Researcher: The target is a Vibrio helicase: MKVEIGIHTSAELLQELKEQRIQLNPFALQLFEDQMIQTKQRGQTLSVLVITPSDLGAPFGATLAELVEHAAQKDLEPCPLAVAPYLLLQDILLTKDEYVTLASLPIAKEETYPRGLYLRKRDDGLWLRGYRCDDDFIFPPSMKFVFIDLKAPQEG

The starting nanobody, numbered sequentially along its chain, is: EVQLLESGGGEVQPGGSLRLSCAASGFTFSSSSLSWYRQAPGKQREWVSVIFDYGKTMYAESVKGRFTISRDNAKNTLYLQMSSLRAEDTAVYYCVRLFTLTGTSTKPGTDYWGQGTLVTVKP

Computed backbone of the complex, before any changes:
Amino acid sequence: MKVEIGIHTSAELLQELKEQRIQLNPFALQLFEDQMIQTKQRGQTLSVLVITPSDLGAPFGATLAELVEHAAQKDLEPCPLAVAPYLLLQDILLTKDEYVTLASLPIAKEETYPRGLYLRKRDDGLWLRGYRCDDDFIFPPSMKFVFIDLKAPQEG
Amino acid sequence: EVQLLESGGGEVQPGGSLRLSCAASGFTFSSSSLSWYRQAPGKQREWVSVIFDYGKTMYAESVKGRFTISRDNAKNTLYLQMSSLRAEDTAVYYCVRLFTLTGTSTKPGTDYWGQGTLVTVKP
């Protein structure tokens, strides 16, 4: 699956999300206020894959660090945080009542700081949400994660 | 299980004040982050304010300086003190307990919402 990435600051992305009526929780708003969600890349297309801890060889779940390690063996990379808003603005991953966690590296050492973002589609529309978790938290084996897929064919 | 019951809504004149309360049960209140959202007729739900478990507060730009979020951990109650009310503040106000993934989490990504309390600022 492909997602198109633009060039936006955190303030510009937040404005685009509001214009498209995408709702945010306070943890996501904190990340925008701290300018942690912005594009470092020029406009490009990225290939993404949705996968679970079970599919990654962790049938009893895994920590985020373990999931990233298992994913690397399948040529999957964690996403930059900015991928999440572009996925929502294009509405290409979610069906109704579904949520997907963006596989991303921790932004800060402190567990009280948001660890990353997840996407959700509800009856009232799309949500971009931040979450907090301990480093030792075990993600359930059926939880969906988005990774960058390095093996996907490039266009052209 | 988790219950959030808002109260304190009603009719008020422009420039007036109201204090909303949210009585909470079914979870450890003192270690929870809590938020207010609102939804005006015909509009999308809008974030208003948050108080994090470690004490930091944040406000939507439209309410900064007019609204104050606070909590009383002894009474398991969240408050929203609203002052200098305007017609555009008319909405149903919702108390929300923010989800946090900790060592005992069973299902990520689900915030808990109260049923709401209506605030009407007369034209």

Modeller: All structures and binding effects here come from computation, not measurement.

Researcher: Is binding impaired by S33V with M58L?

Modeller: No, predicted binding is preserved, and the start remains the best design so far. In CDR1, Ser33 only grazes target Arg132, whereas valine rests against target Phe27. In CDR2, Met58 lies along the target's helical Leu29, Gln30 and Glu33, while leucine just brushes the last two. A gain may be offsetting a loss.

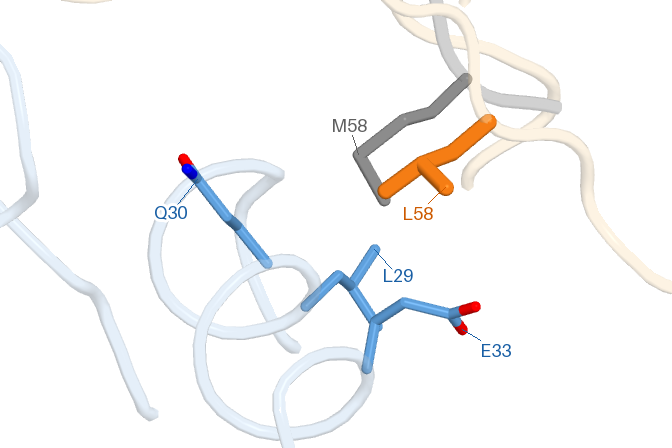
M58L beside target Leu29, Gln30 and Glu33, with the old side chain gray, the new one orange and target residues blue. Throughout, dashed lines are the polar contacts of just the one model drawn; only those that persist from model to model count as bonds in the text.

Researcher: What consequence do Y54F, L101P and P108L have?

Modeller: Predicted binding becomes weaker, with no reliable placement. Originally, Tyr54 meets target Thr112, and Pro108 meets target Tyr99 and Met143. Leu101 in CDR3 nestles against target Tyr131, Cys133 and Phe137, hydrogen bonding backbone to backbone with Arg132 and Asp134. Proline lacks an amide hydrogen and could disrupt that pairing, though no swap is isolated.

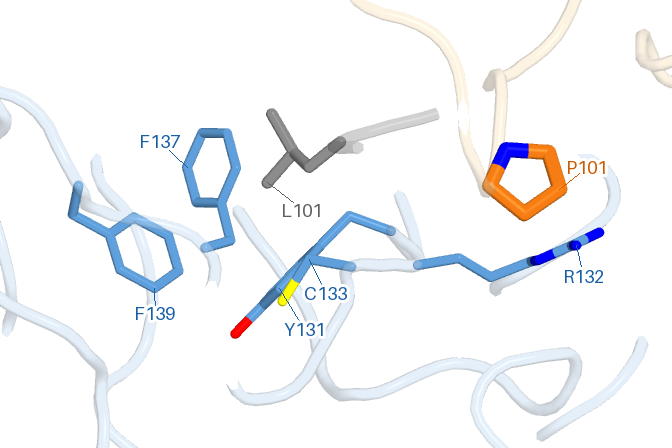
L101P overlaid on the earlier pose, near target Tyr131, Arg132, Cys133 and Phe137.

Researcher: Does M58L alone weaken or strengthen the grip?

Modeller: It weakens the predicted grip and leaves the pose uncertain. Branched leucine may follow the target helix less well than flexible methionine. This also suggests that Val33 compensates in the first round.

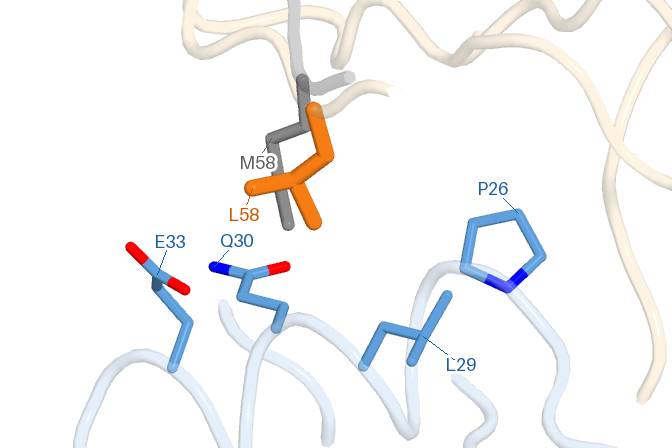
M58L near target Pro26, Leu29, Gln30 and Glu33.

Researcher: Suppose I claim that F52W, M58Y and F99D make a better binder. Do you agree?

Modeller: I disagree; it is predicted to bind worse. Phe52 in CDR2 normally covers target Pro26, Phe27 and Gln30, while Phe99 in CDR3 skims Phe27. Larger rings at 52 and 58 may crowd the helix, and aspartate brings charge near a nonpolar patch, but no dependable structure confirms either idea.

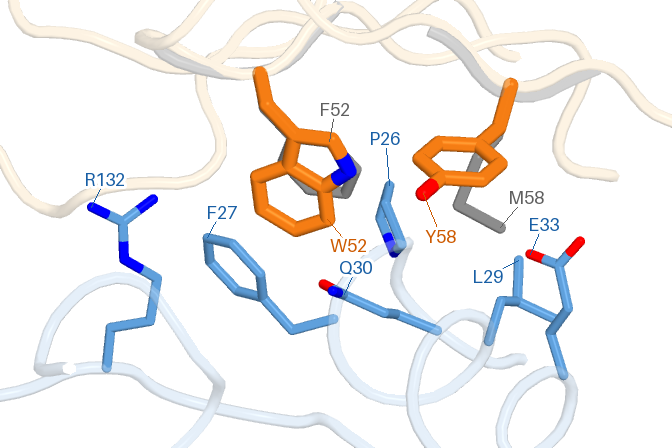
F52W and M58Y overlaid on the earlier pose, near target Pro26, Phe27, Leu29, Gln30 and Glu33.

Researcher: Could K56T give a tighter hold?

Modeller: No, the modelled hold is looser and the placement unclear. Lys56 in CDR2 hardly reaches target Gln30, so contacts explain little. Its positive charge may suit the acidic residues on that helix.

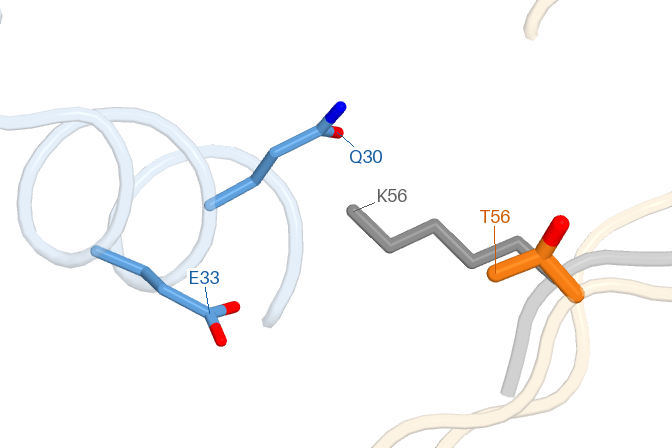
K56T overlaid on the earlier pose, near target Gln30 and Glu33.

Researcher: Can S35R be regarded as beneficial?

Modeller: No, it is predicted to be detrimental, and no convincing complex emerges. Ser35 in CDR1 lightly touches target Pro26, where there may be too little room for a long, charged arginine.

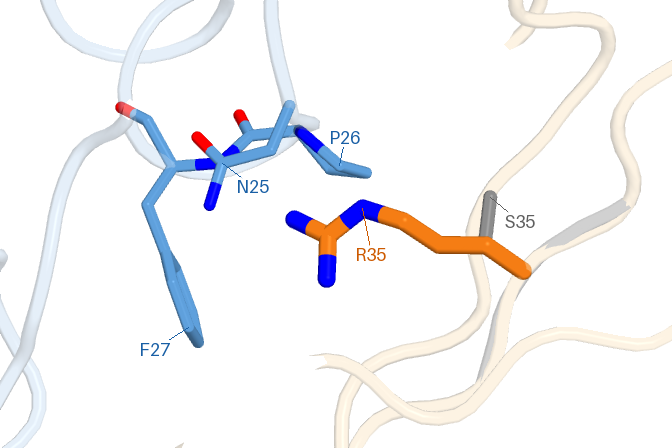
S35R overlaid on the earlier pose, near target Asn25, Pro26 and Phe27.

Researcher: Is binding impaired by D53S, S105G and P108K?

Modeller: Yes, predicted binding is impaired, so the start still leads. The swaps remove Asp53's salt bridge to target Arg132, the Ser105 side chain that meets target Phe137, and the Pro108 ring against target Tyr99 and Met143. With the new pose unresolved, any could be responsible.

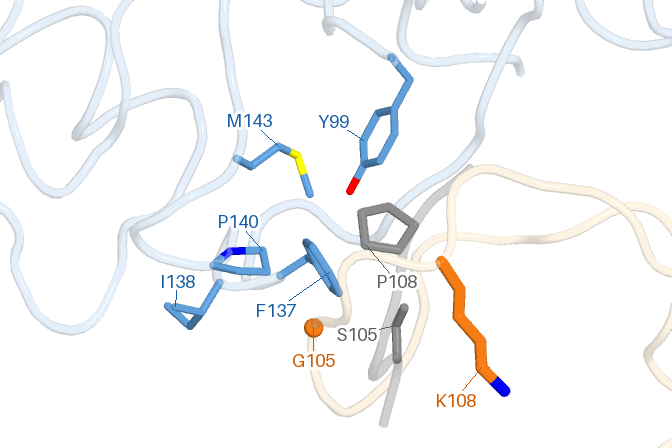
P108K and S105G overlaid on the earlier pose, near target Tyr99, Phe137 and Met143.

Researcher: What do D53I, K56R and G109F do to binding?

Modeller: Computed binding becomes much stronger, making this the best design so far. Gly109 in CDR3 offers only backbone hydrogen bonds to target Tyr118 and Arg129. Phenylalanine instead settles among target Tyr99, Tyr118, Tyr131 and Met143, its backbone bonding to Arg120. Arg56 gains a salt bridge to target Asp34, while Ile53 trades the bridge to target Arg132 for packing against it and Thr112. Filling the aromatic pocket and pairing with Asp34 both plausibly help, but their shares cannot be separated.

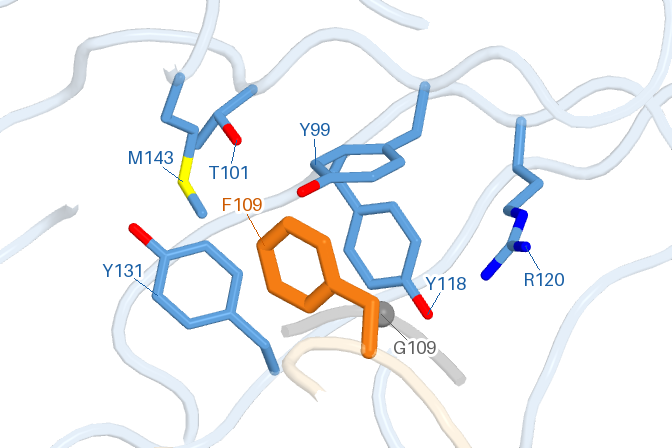
G109F among target Tyr99, Tyr118, Arg120, Tyr131 and Met143.

Researcher: On that design, does T100W weaken or strengthen the grip?

Modeller: It greatly weakens the predicted grip. Thr100 in CDR3 lies against target Arg132 and hydrogen bonds to it. Tryptophan loses the hydroxyl and is probably too bulky, although the variant cannot be placed reliably.

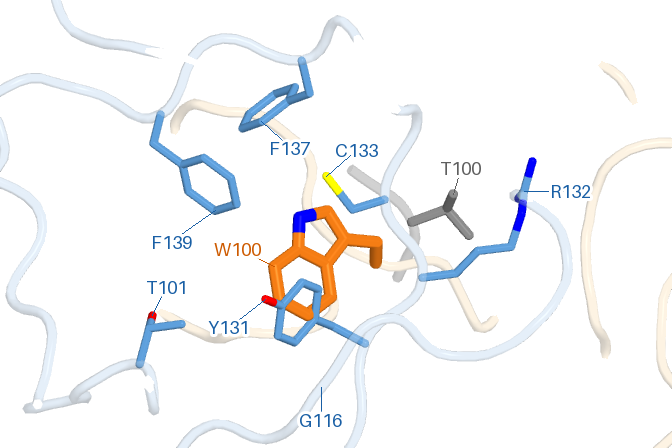
T100W overlaid on the earlier pose, near target Tyr131, Arg132 and Cys133.

Researcher: Would you agree that S33V with F99G makes a better binder?

Modeller: I agree, it is predicted to bind better, and both swaps carry forward. Contacts change little: residue 33 meets target Phe27 before and after, residue 99 still only skims it, and framework Gln44 regains contact with target Gln23. Nonpolar valine may suit the Phe27 ring better, as the first round hints, but glycine could contribute too.

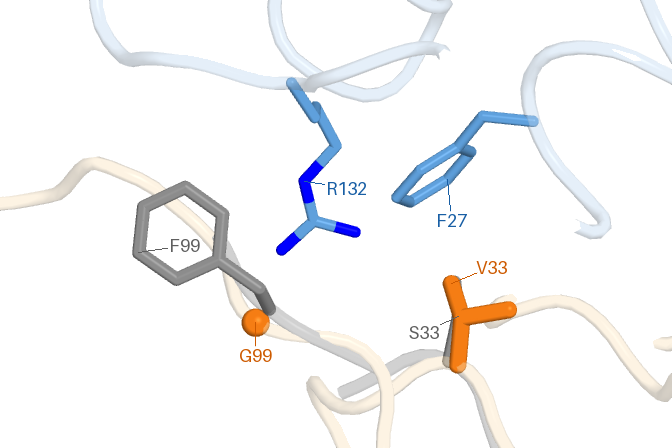
S33V and F99G near target Phe27 and Arg132.

Researcher: Could R56N tighten the hold?

Modeller: No, the expected hold is far looser, with no trustworthy pose. Short, neutral asparagine cannot replace Arg56's salt bridge to target Asp34. Together with K56T, this argues for a long, positive side chain here.

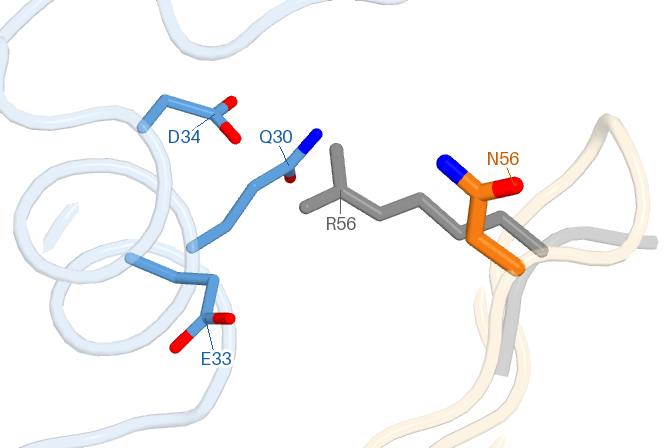
R56N near target Gln30, Glu33 and Asp34.

Researcher: Is I53E beneficial for engaging the target?

Modeller: Yes, it is predicted to be highly beneficial, giving the best design so far. Isoleucine leans on target Thr112, whereas glutamate restores the salt bridge to target Arg132. Elsewhere, Arg56 adds a bridge to target Glu33, and Tyr37 and Ser105 pick up target Trp127 and Phe137 respectively. Charge pairing likely drives the gain, which suggests that the earlier trio succeeds despite D53I.

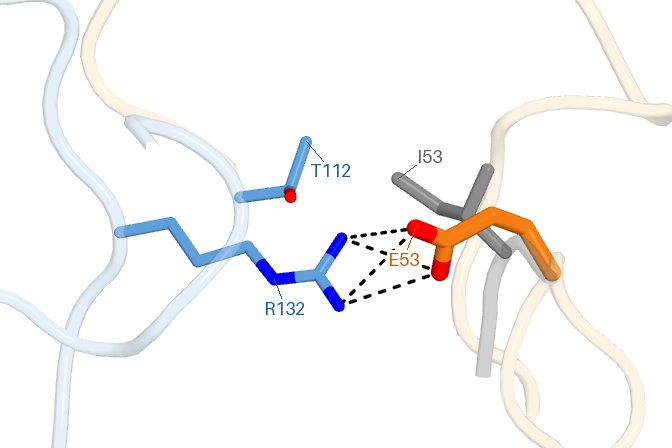
I53E near target Thr112 and Arg132.

Researcher: Do T104L and F109L impair binding?

Modeller: Yes, modelled binding is impaired. Leu109 touches the same target tyrosines and methionine as phenylalanine, but may fill the pocket less fully without a ring. Leu104 loses threonine's faint contact with target Phe137 and Ile138. The binder also gives up Arg56's bridge to Glu33 and Ser105's contact with Phe137, so the cause may be shared.

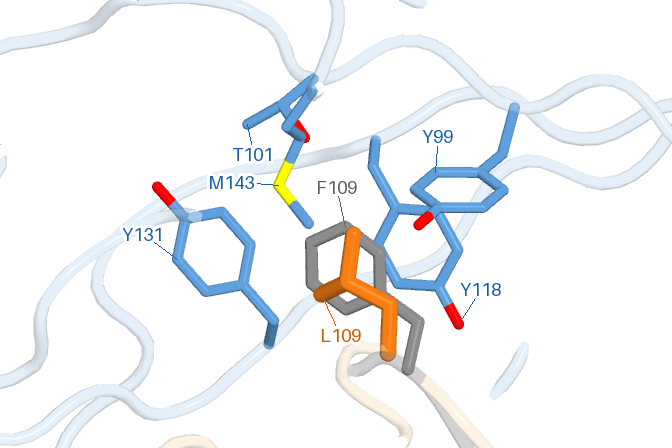
F109L among target Tyr99, Tyr118, Tyr131 and Met143.

Researcher: What follows from E53S, Y54R and T104P?

Modeller: Predicted binding becomes much weaker. Ser53 merely brushes target Arg132, without a salt bridge. Arg54 and Pro104 find no stable partners, though their predecessors make only light contact. The lost bridge is the likeliest cause, and a new positive charge near Arg132 may compound it.

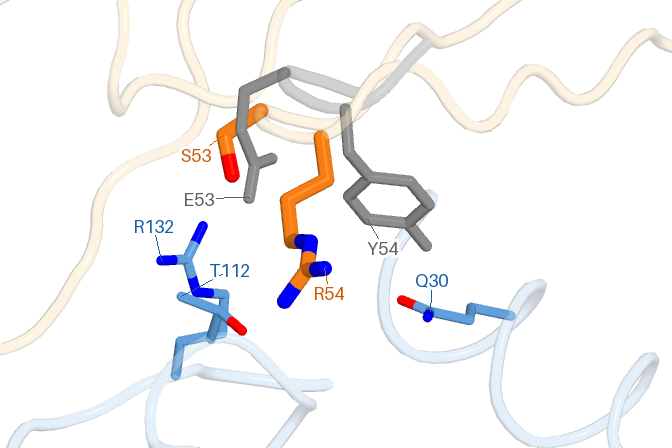
E53S and Y54R near target Gln30, Thr112 and Arg132.

Researcher: Do R56S, M58K and L101P weaken or strengthen the grip?

Modeller: They sharply weaken the computed grip. Ser56 loses the bridges to target Glu33 and Asp34. Lys58 pairs with Glu33 but leaves target Leu29 and Gln30. Pro101 keeps only target Phe137, losing the backbone pairing and the packing against Tyr131, Cys133 and Phe139. The new salt bridge apparently cannot cover those losses.

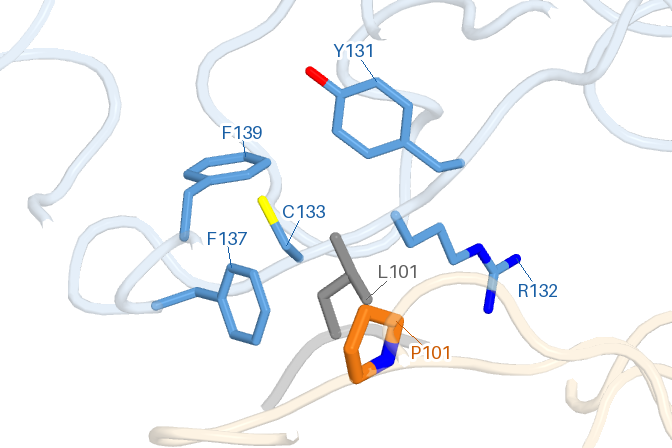
L101P near target Tyr131, Arg132, Cys133, Phe137 and Phe139.

Researcher: Say I claim that S35M, M58Q and L101V improve the binder. Agree or disagree?

Modeller: Disagree; it is predicted to bind far worse. Val101 keeps the backbone bonds but no longer reaches target Tyr131 or Phe139. Gln58 exchanges packing along the helix for a hydrogen bond to target Glu33. Met35 presses on target Pro26, while framework Tyr37 loses that contact and Gln44 loses its bond to target Arg21. The added bulk may be displacing the framework.

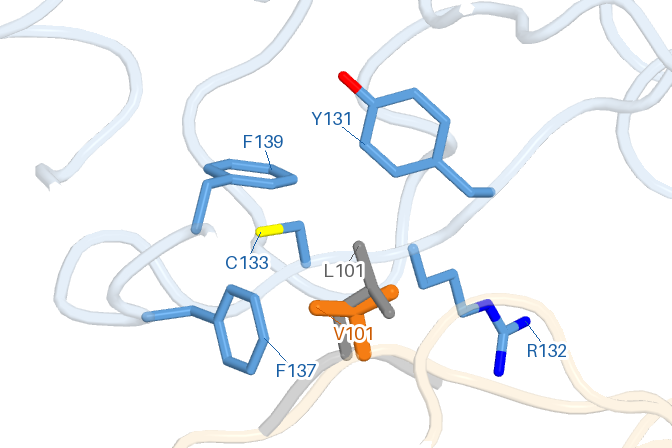
L101V near target Tyr131, Cys133, Phe137 and Phe139.

Researcher: Could S35R give the best design so far a tighter hold?

Modeller: No, the predicted hold is far looser, again without a settled pose. Arginine fares poorly in both backgrounds, consistent with limited space between binder Ser35 and target Pro26.

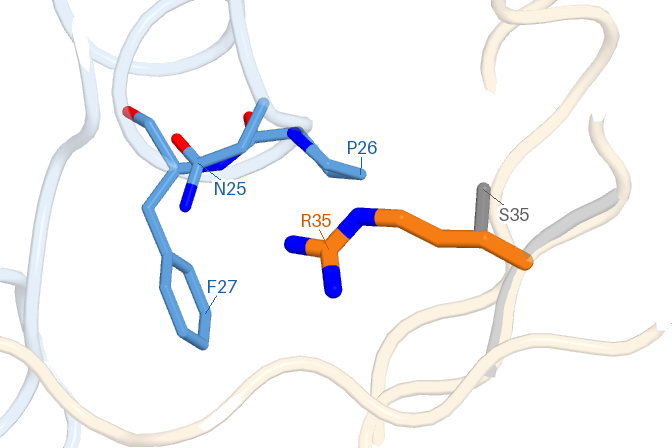
S35R overlaid on the earlier pose, beside target Asn25, Pro26 and Phe27.

Researcher: Can V33T with P108Y be considered beneficial?

Modeller: No, the pair is predicted to be very detrimental. Threonine puts a hydroxyl where Val33 meets target Phe27. Tyrosine replaces compact Pro108 against target Met143 and might reshape CDR3. The bound arrangement is uncertain, so both explanations are tentative.

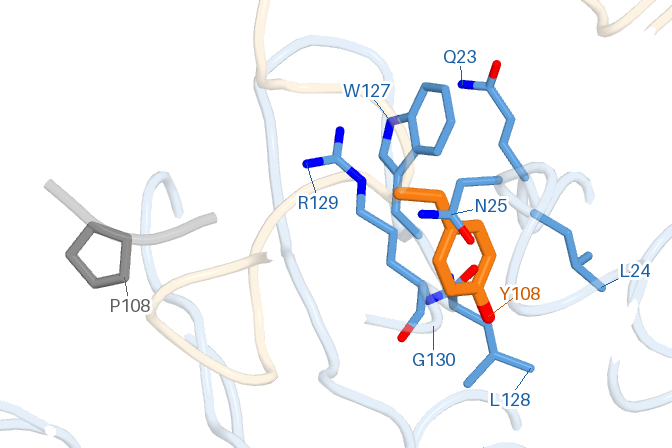
P108Y overlaid on the earlier pose, near target Asn25, Trp127 and Arg129.

Researcher: Which design is best overall?

Modeller: The one carrying S33V, D53E, K56R, F99G and G109F, which has a confidently modelled interface and is predicted to bind far better than the start: EVQLLESGGGEVQPGGSLRLSCAASGFTFSSSVLSWYRQAPGKQREWVSVIFEYGRTMYAESVKGRFTISRDNAKNTLYLQMSSLRAEDTAVYYCVRLGTLTGTSTKPFTDYWGQGTLVTVKP

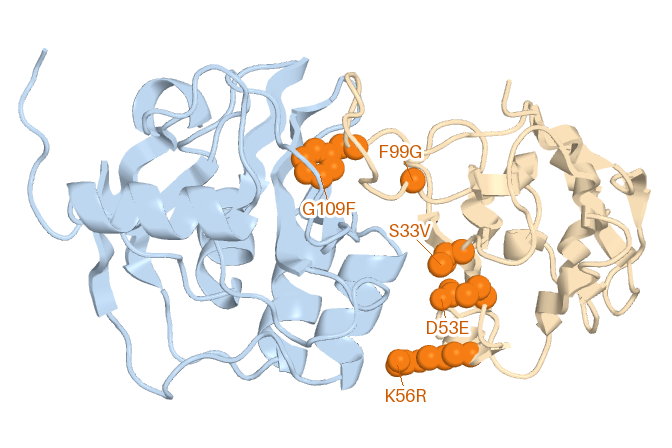
The final complex, with the target pale blue, the binder pale orange and side chains that differ from the start as orange spheres.

Researcher: What does this target want from a binder?

Modeller: The predictions favor complementary charges in CDR2: glutamate at 53 for target Arg132, and arginine at 56 for target Glu33 and Asp34. Single swaps support both, along with methionine at 58 and threonine at 100.

They also favor nonpolar cover for the target helix around Pro26, Phe27 and Leu29, supplied by binder Val33, Val50, Phe52, Met58 and Leu98, with framework Tyr37 and Trp47. In CDR3, combined swaps point to an aromatic ring at 109 for the tyrosine-lined pocket, and leucine at 101 to reach target Tyr131 and Phe139 while pairing backbones.

They disfavor bulk at binder positions 35 and 100, and uncharged residues at 53 and 56. Proline at 101 and replacements for Pro108 also look best avoided, though those appear only alongside other swaps.